The target was a neutral protease from Bacillales, or possibly one domain of it. The site lay across neighbouring helices and an adjoining loop, with a hydrophobic patch bordered by many acidic side chains.

Target sequence: MTDFSSDLVYQYESGALNEAISDIFGTLAEFHDNNDPDFEIGEDIYTPNTAGDALRSMSDPTKYGDPDHYSVRYTGTSDNGGVHINSGIINKAAYLLSEGGTHYGVSVPGVGTDKMGAIFYRANTVYFTSSTNFSQARAGLVQAAKDLYGSASAEVNAVNKAFDAVGVY

Starting binder, a 64-residue minibinder that met the site with two helices: MKSDIEEFRELLELLNELAEEIEEYSSRSGGPFTKYRRKEILKEIFKVFQPYIRKERKRRLEKQ

A model of the two together, with the target as the first chain:
């Protein structure tokens, strides 16, 4: 009596989380070297008319048709359950945590790329597994922020606000 | 023992160092440097390290 629906949901969200993590750390490495950094993600520009010409944006995932809130997540089976689509939800949260902003009426204080990166690095290495879903990712990131900056810190508040803003609880 | 912040910064330095070597090689071997997005190279390098980083952390925690 296996619940294949629940197992597939974990795989799809964990895949999207891992895709977002690679987008985040590629972006953070760009910022670290100050090498024309931005929050835009692209594939090889020499194939603009193929399936690989889809770009992603961390600052506004909807610019390329990707969700910026959990309520509008992709729930189909294409793209391994939308791992390159639903990654937009985590990417948006990471962007808000770093740069701040108001998203769907939720104000997020930005902590900057260095702190966003440290929080994601600790969560990724201490709390995340290959099967971590979005809700578990939020919990791990909150705990990572507590570990690094203290339970009552501005950084913990910013993580909670960023994930409130994208509807992940 | 290194802090998580030091490890994080060292990871970013490693990603950039390797990306620079890949870009240098591509420039010698083929078309314009602008064929590659630096960020895409950084992401692909990170994907190679990601499973190893998690596996090594798990191994360390099991030894405590």
């Amino acid at each position: 009596m296996t619940d294949f629906s629940s197992d597939l949901v974990y795989q799809y969200e964990s895949g999207a989380l891992n895709e977002a993590i690679s987008d985040i750390f590629g972006t953070l490495a760009e910022f670290h070297d100050n090498n024309d950094p931005d929050f835009e993600i692209g594939e090889d520009i020499y194939t603009p008319n193929t399936a690989g010409d889809a770009l992603r944006s961390m600052s506004d995932p909807t610019k390329y048709g990707d969700p910026d809130h959990y309520s509008v997540r992709y729930t189909g089976t294409s793209d391994n359950g939308g791992v390159h689509i639903n990654s937009g939800i985590i990417n948006k949260a990471a962007y808000l945590l770093s740069e701040g902003g108001t998203h769907y009426g939720v104000s997020v204080p930005g902590v900057g790329t260095d702190k966003m990166g440290a929080i994601f690095y600790r969560a990724n290495t201490v709390y995340f597994t290959s099967s971590t879903n979005f809700s578990q990712a939020r919990a791990g990131l909150v705990q990572a922020a507590k570990d690094l900056y203290g339970s009552a810190s501005a950084e913990v508040n910013a993580v909670n606000k960023a994930f409130d803003a994208v509807g992940v609880y | 023992m290194k802090s998580d912040i030091e490890e994080f910064r060292e990871l970013l330095e490693l990603l950039n160092e390797l990306a620079e070597e890949i870009e240098e090689y591509s420039s010698r071997s083929g078309g314009p440097f602008t064929k590659y997005r630096r960020k895409e190279i950084l992401k692909e390098i990170f994907k190679v390290f990601q499973p190893y980083i998690r596996k090594e952390r798990k191994r360390r925690l099991e030894k405590q």

Every structure and binding effect described here was computed, not measured. Each variant was made from the working design, the best so far, and mutations were always in the binder.

The first variant put proline in place of Leu15, which touched target Ala29, and glutamate in place of Lys35, which had no steady partner. It scored far below the starting design, and no reliable bound arrangement emerged. Proline may have disrupted the first helix, or the acidic site may have repelled glutamate.

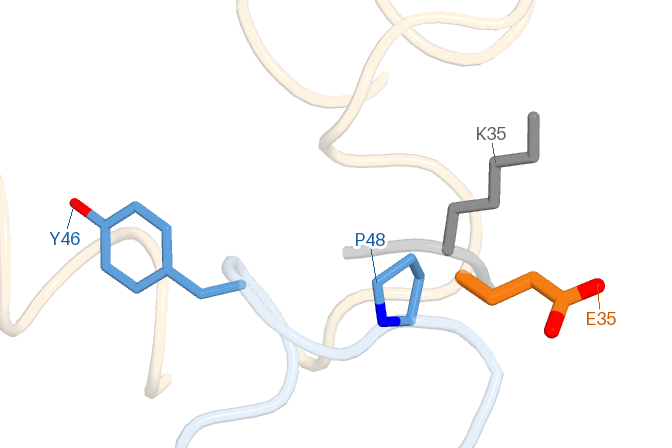
Glutamate in place of Lys35, with the old side chain gray, the new one orange, and target Tyr46 and Pro48 blue. Only one of the repeated predictions is pictured each time, with dashes for its possible hydrogen bonds; the text follows the consensus of the predictions, so the two can differ.

Next came glutamate in place of Lys43, a salt-bridge partner of target Asp23, and leucine in place of Phe46, which covered target Ile21, Ser22 and Phe25. The pair was predicted to impair binding. The glutamate faced Asp23 and the leucine no longer reached Ile21, suggesting both repulsion and poorer packing.

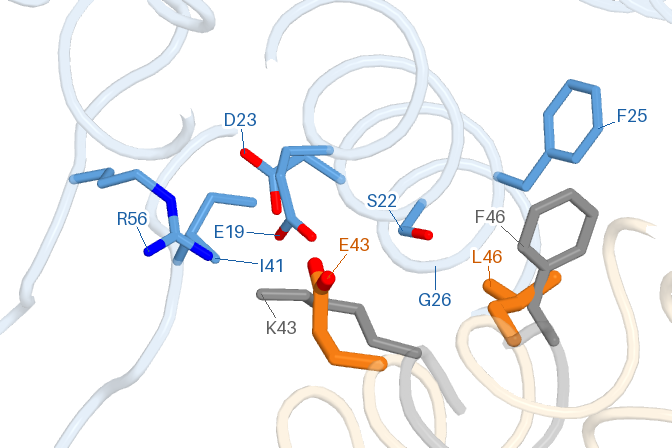
Glutamate and leucine in place of Lys43 and Phe46, with target Ser22, Asp23 and Phe25.

Glycine in place of Glu13, which lay against target His32, accompanied histidine in place of Arg38, which paired with target Asp33. Predicted binding was greatly diminished. Glycine only grazed His32, and the salt bridge vanished. That loss, or glycine's tendency to loosen helices, could have been responsible.

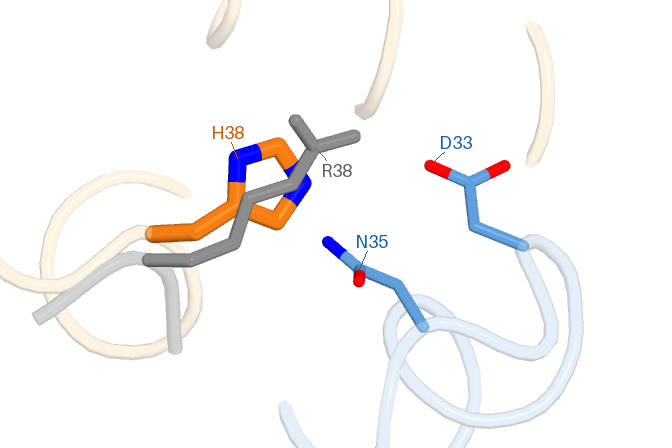
Histidine in place of Arg38, with target Asp33 and Asn35.

Binder Lys39 formed salt bridges to target Glu30 and Asp38 and hydrogen bonds to the loop backbone. Serine in place of Lys39, with histidine in place of Phe46 on the hydrophobic patch, scored below the working design. Histidine kept the old ring's contacts and hydrogen-bonded to target Ser22, but serine reached only Glu30, so losing the loop was a plausible cost.

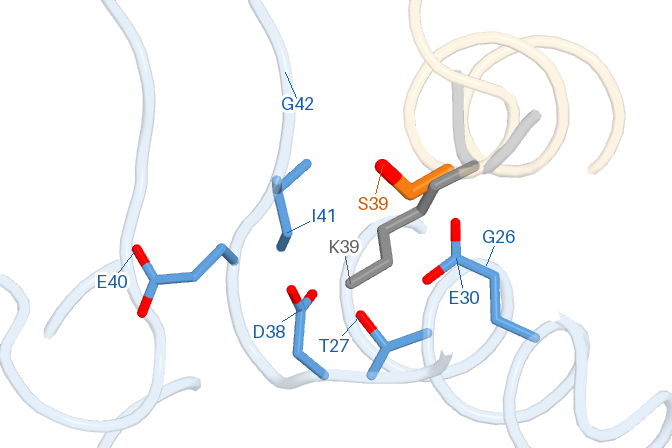
Serine in place of Lys39, with target Glu30, Asp38 and Glu40.

Another variant had glutamate in place of Asp4, which paired with target Arg122, and aspartate in place of Asn16, which hydrogen-bonded to the backbone of target Ala29. It was predicted to diminish binding. Glutamate preserved the salt bridge, whereas aspartate lost the hydrogen bond and set a negative charge beside target Asp33, making it the likelier problem.

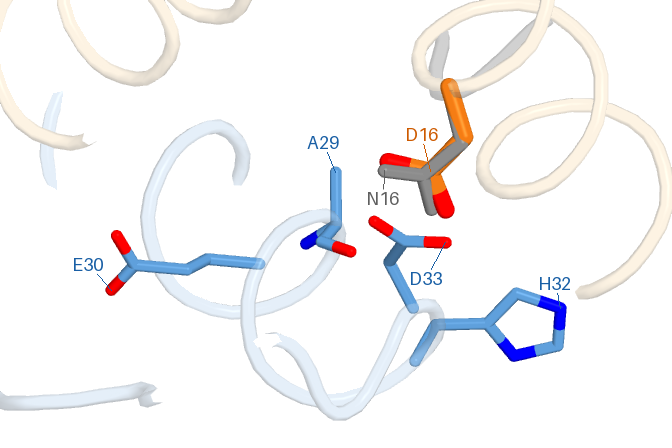
Aspartate in place of Asn16, with target Ala29 and Asp33.

Proline in place of Leu12 and asparagine in place of Leu42 changed side chains that converged on target Ala29. This variant scored far below the working design. Both still touched Ala29, but proline lost target Leu28 and asparagine lost target Glu30. A strained helix and a polar group at a hydrophobic contact were both possible causes.

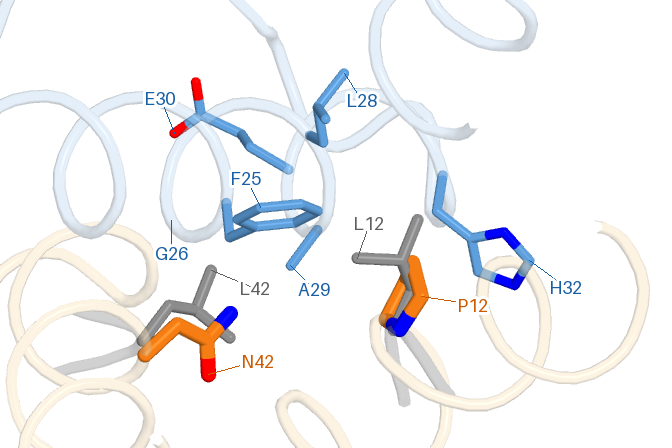
Proline and asparagine in place of Leu12 and Leu42, with target Leu28, Ala29, Glu30 and His32.

Aspartate went in place of both Lys39, which held the acidic loop, and binder Glu40, which hydrogen-bonded to the backbone of target Gly42. The mutations were predicted to impair binding. Binder Asp40 gained a salt bridge to target Arg56, but Asp39 probably repelled target Glu30, which the lysine had attracted.

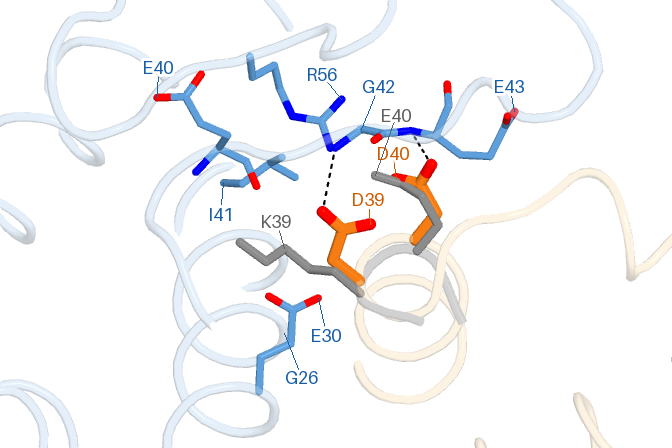
Aspartates in place of binder Lys39 and Glu40, with target Glu30, Gly42 and Arg56.

Methionine in place of binder Glu40, beside target Gly42, came with leucine in place of Lys43, the partner of target Asp23. The variant scored about level with the working design and was not kept. Methionine reached target Ile45, leucine reached target Gly26, and binder Lys35 paired with target Asp36, perhaps offsetting the lost polar bonds.

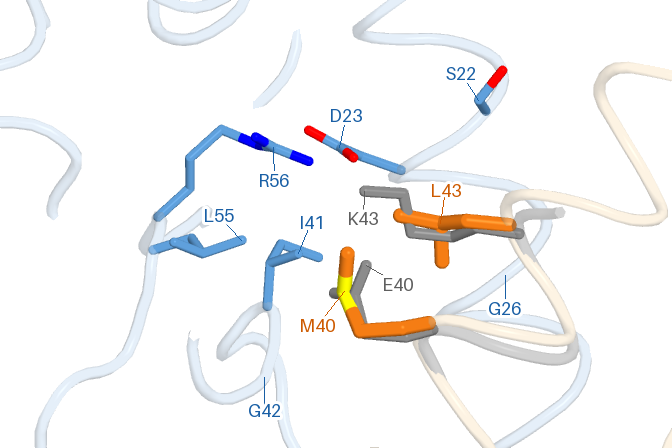
Leucine and methionine in place of binder Lys43 and Glu40, with target Asp23, Gly26 and Gly42.

Arginine went in place of both Tyr36, which had no lasting contact, and Lys43, opposite target Asp23. This was predicted to boost binding, and the variant became the working design. Binder Arg36 paired with target Asp38 and bonded to the loop backbone, while Arg43 bridged target Glu19 as well as Asp23. Binder Lys35 also engaged target Asp36 and Asp38. Long, positive side chains seemed to suit this acidic surface, though neither mutation was tested alone.

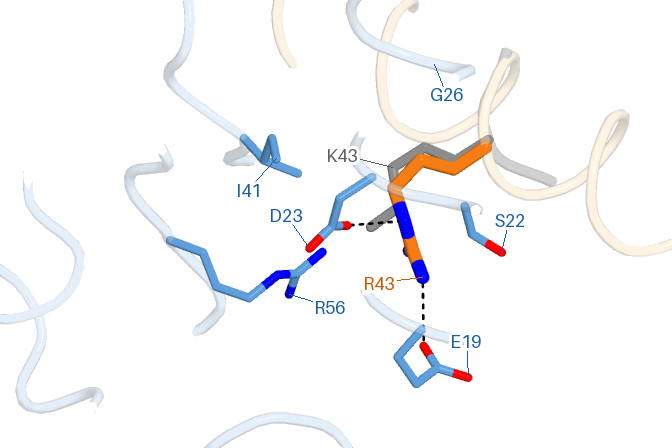
Arginine in place of Lys43, with target Glu19, Ser22 and Asp23.

Then came lysine in place of Arg9, which grazed target His32 and Asp114, and aspartate in place of Gln50, which hydrogen-bonded to target Asn124. The pair was predicted to improve binding, and both were carried forward with the arginines. Aspartate kept the hydrogen bond, and lysine formed a salt bridge with Asp114, a plausible but unproven source of the gain.

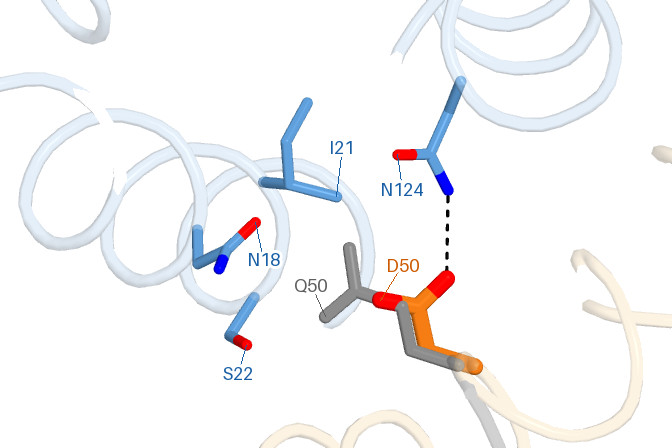
Aspartate in place of Gln50, with target Asn18 and Asn124.

Valine in place of Arg37, which brushed target Glu43, was combined with alanine in place of Ile53, which rested on target Tyr121. The result scored below the working design. Valine remained marginal to the interface, while alanine was apparently too short to preserve the packing against Tyr121.

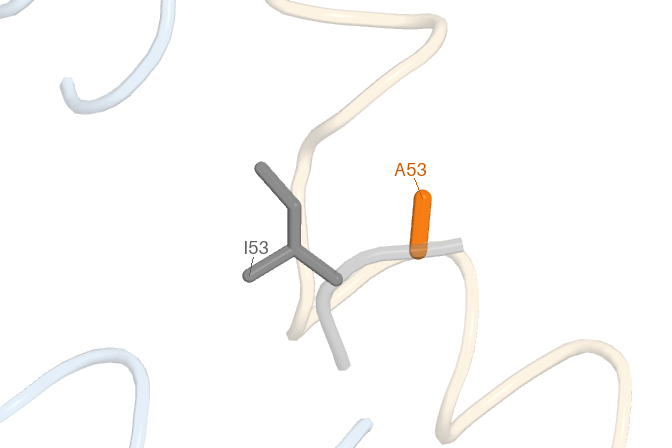
Alanine in place of Ile53, with the old binder laid onto the new pose.

Leucine in place of Phe8 changed a ring nestled among target Phe25, Leu28, Ala118 and Tyr121, while tyrosine in place of Arg54 changed a hydrogen-bond donor to target Asn18 and Asn124. Together they were predicted to diminish binding. Leucine fell short of Leu28 and Ala118, and tyrosine made neither hydrogen bond. Either loss could have mattered.

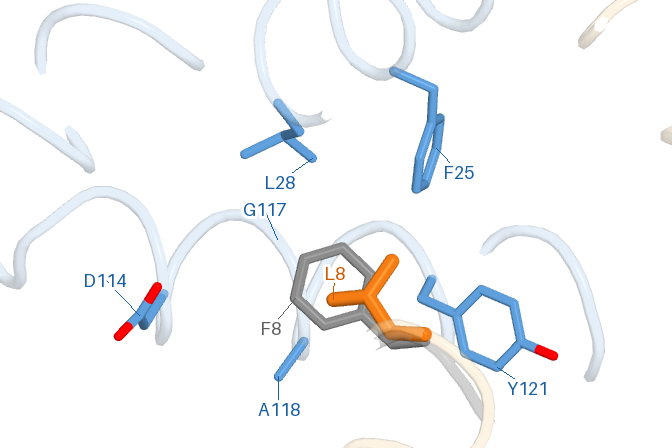
Leucine in place of Phe8, with target Phe25, Leu28, Ala118 and Tyr121.

Methionine in place of Leu15, on target Ala29, accompanied glutamate in place of Lys39, between target Glu30 and Asp38. The variant scored below the working design. Methionine made only glancing contact, and glutamate probably repelled both acids. Binder Lys35 and Arg36 lost salt bridges to the loop as well.

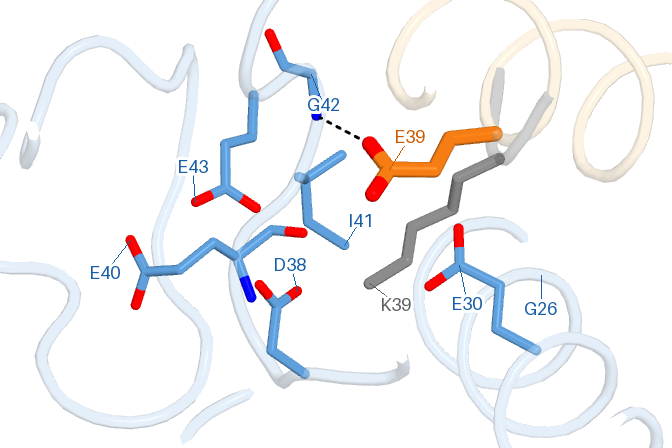
Glutamate in place of Lys39, with target Glu30 and Asp38.

The next variant put glutamine in place of Arg36, the partner of target Asp38, and methionine in place of Arg54, which bonded to target Asn18 and Asn124. It was predicted to impair binding. Both replacements scarcely met the target, suggesting that the polar contacts of one or both arginines had been useful.

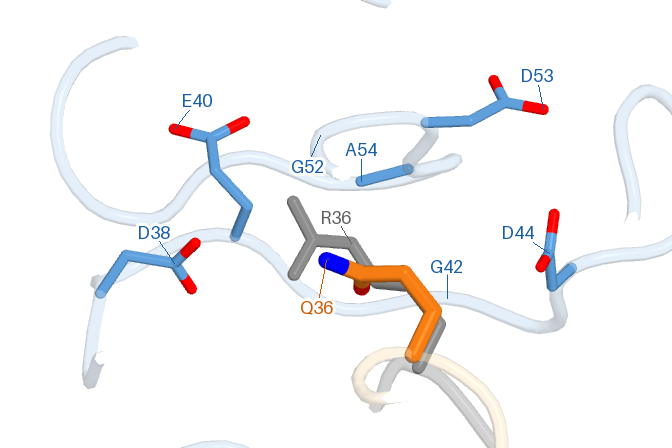
Glutamine in place of Arg36, with target Asp38, Glu40 and Gly42.

Leucine went in place of both Lys35 and Lys39, which shared target Asp38 and bonded to the loop backbone. Predicted binding was diminished. Binder Leu35 found no steady partner, and Leu39 lay against target Gly26, Glu30 and Ile41. Hydrophobic contact apparently could not replace charge pairing here.

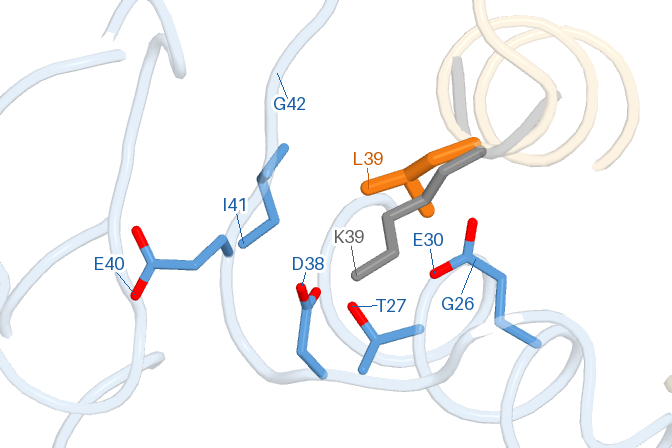
Leucine in place of Lys39, with target Gly26, Glu30, Asp38 and Ile41.

Tyrosine in place of Phe8, in the hydrophobic patch, came with aspartate in place of Arg43, which bridged target Glu19 and Asp23. This scored far below the working design. Tyrosine kept most of the ring's contacts, whereas aspartate lost the salt bridges and sat near Asp23. Repulsion was a likely cause, although burying tyrosine's hydroxyl might also have been costly.

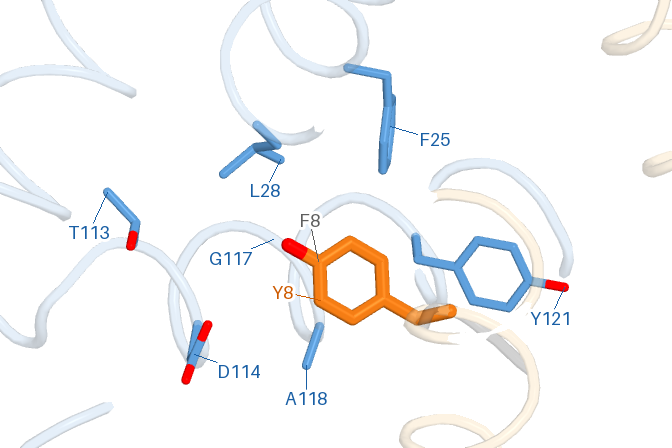
Tyrosine in place of Phe8, with target Phe25, Leu28 and Tyr121.

Aspartate in place of Glu7, which hydrogen-bonded to target Tyr121, was paired with tyrosine in place of Arg57, which lay across target Thr125 and Val126. The mutations were predicted to diminish binding. The shorter acid touched Tyr121 without the hydrogen bond, and the new tyrosine had no stable contact, so both may have contributed.

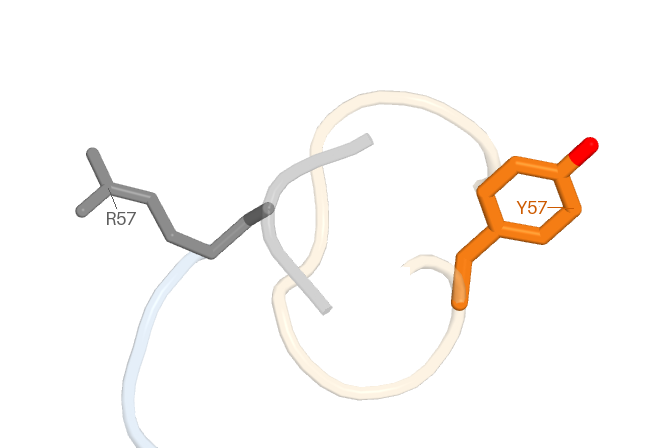
Tyrosine in place of Arg57, with the old binder laid onto the new pose.

Tyrosine in place of Leu11, which touched target Tyr121, came with tryptophan in place of Pro51, which had no steady partner. The pair was predicted to impair binding severely. The tyrosine added contact with target Phe25, the tryptophan found no partner, and other contacts shifted, none of which clearly explained so large a drop.

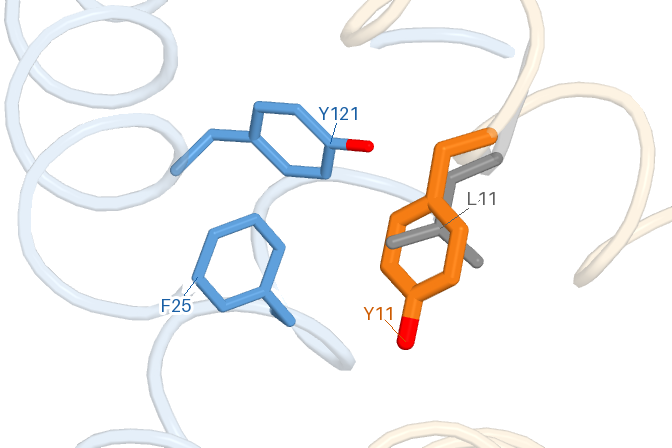
Tyrosine in place of Leu11, with target Phe25 and Tyr121.

Phenylalanine in place of Lys35, which paired with target Asp36 and Asp38, accompanied leucine in place of Arg38, which paired with target Asp33. The variant scored far below the working design and could not be placed reliably on the target. Removing those positive charges may have released the second helix from the acidic surface.

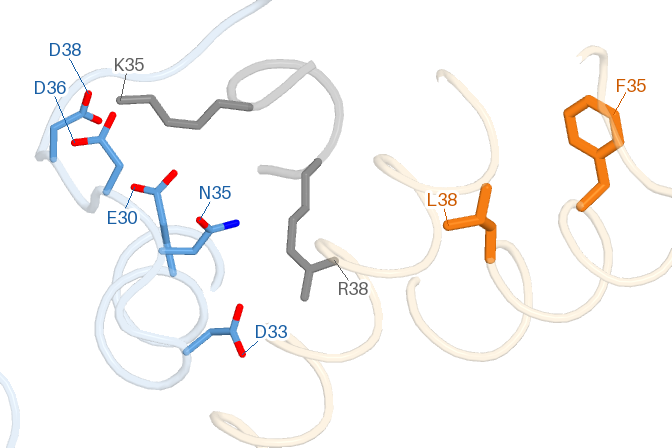
Phenylalanine and leucine in place of Lys35 and Arg38, laid onto the earlier design's pose, with target Asp33, Asp36 and Asp38.

The best design overall carried lysine in place of Arg9, arginine in place of both Tyr36 and Lys43, and aspartate in place of Gln50. It scored far above the starting design, with a confidently predicted interface.

Final sequence: MKSDIEEFKELLELLNELAEEIEEYSSRSGGPFTKRRRKEILREIFKVFDPYIRKERKRRLEKQ

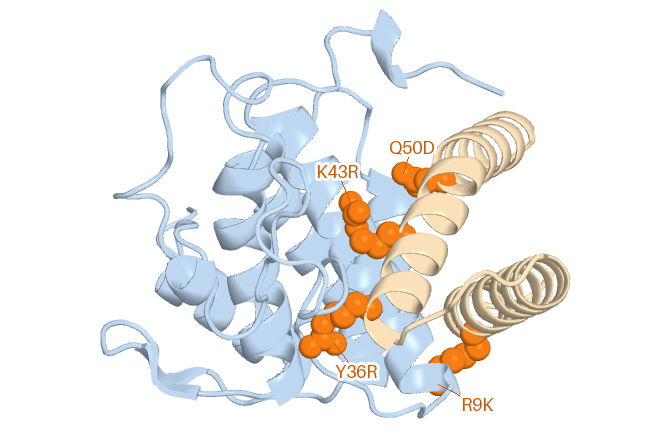
The whole final complex, with the target pale blue, the binder pale orange and the side chains that differ from the start as orange spheres.

Because mutations came in pairs, the preferences of single positions remained inferences. The predictions favored a hydrophobic centre, with phenylalanines at binder positions 8 and 46 and leucines at 11, 12, 15 and 42 covering the patch around target Phe25, Ala29 and Tyr121. Beside it they favored long, positive side chains, binder Lys35, Arg36, Arg38, Lys39 and Arg43, facing the target's acids from Glu19 to Asp38. Around the rim, they favored keeping the salt bridges of binder Asp4 and Lys9, the hydrogen bonds of Glu7, Asn16, Asp50 and Arg54, and the packing of Ile53 and Arg57. They argued against acids at binder positions 16, 35, 39 and 43, proline or glycine within the first helix, reshaping the central hydrophobic side chains, and giving up the positive charges along the target's acidic loop.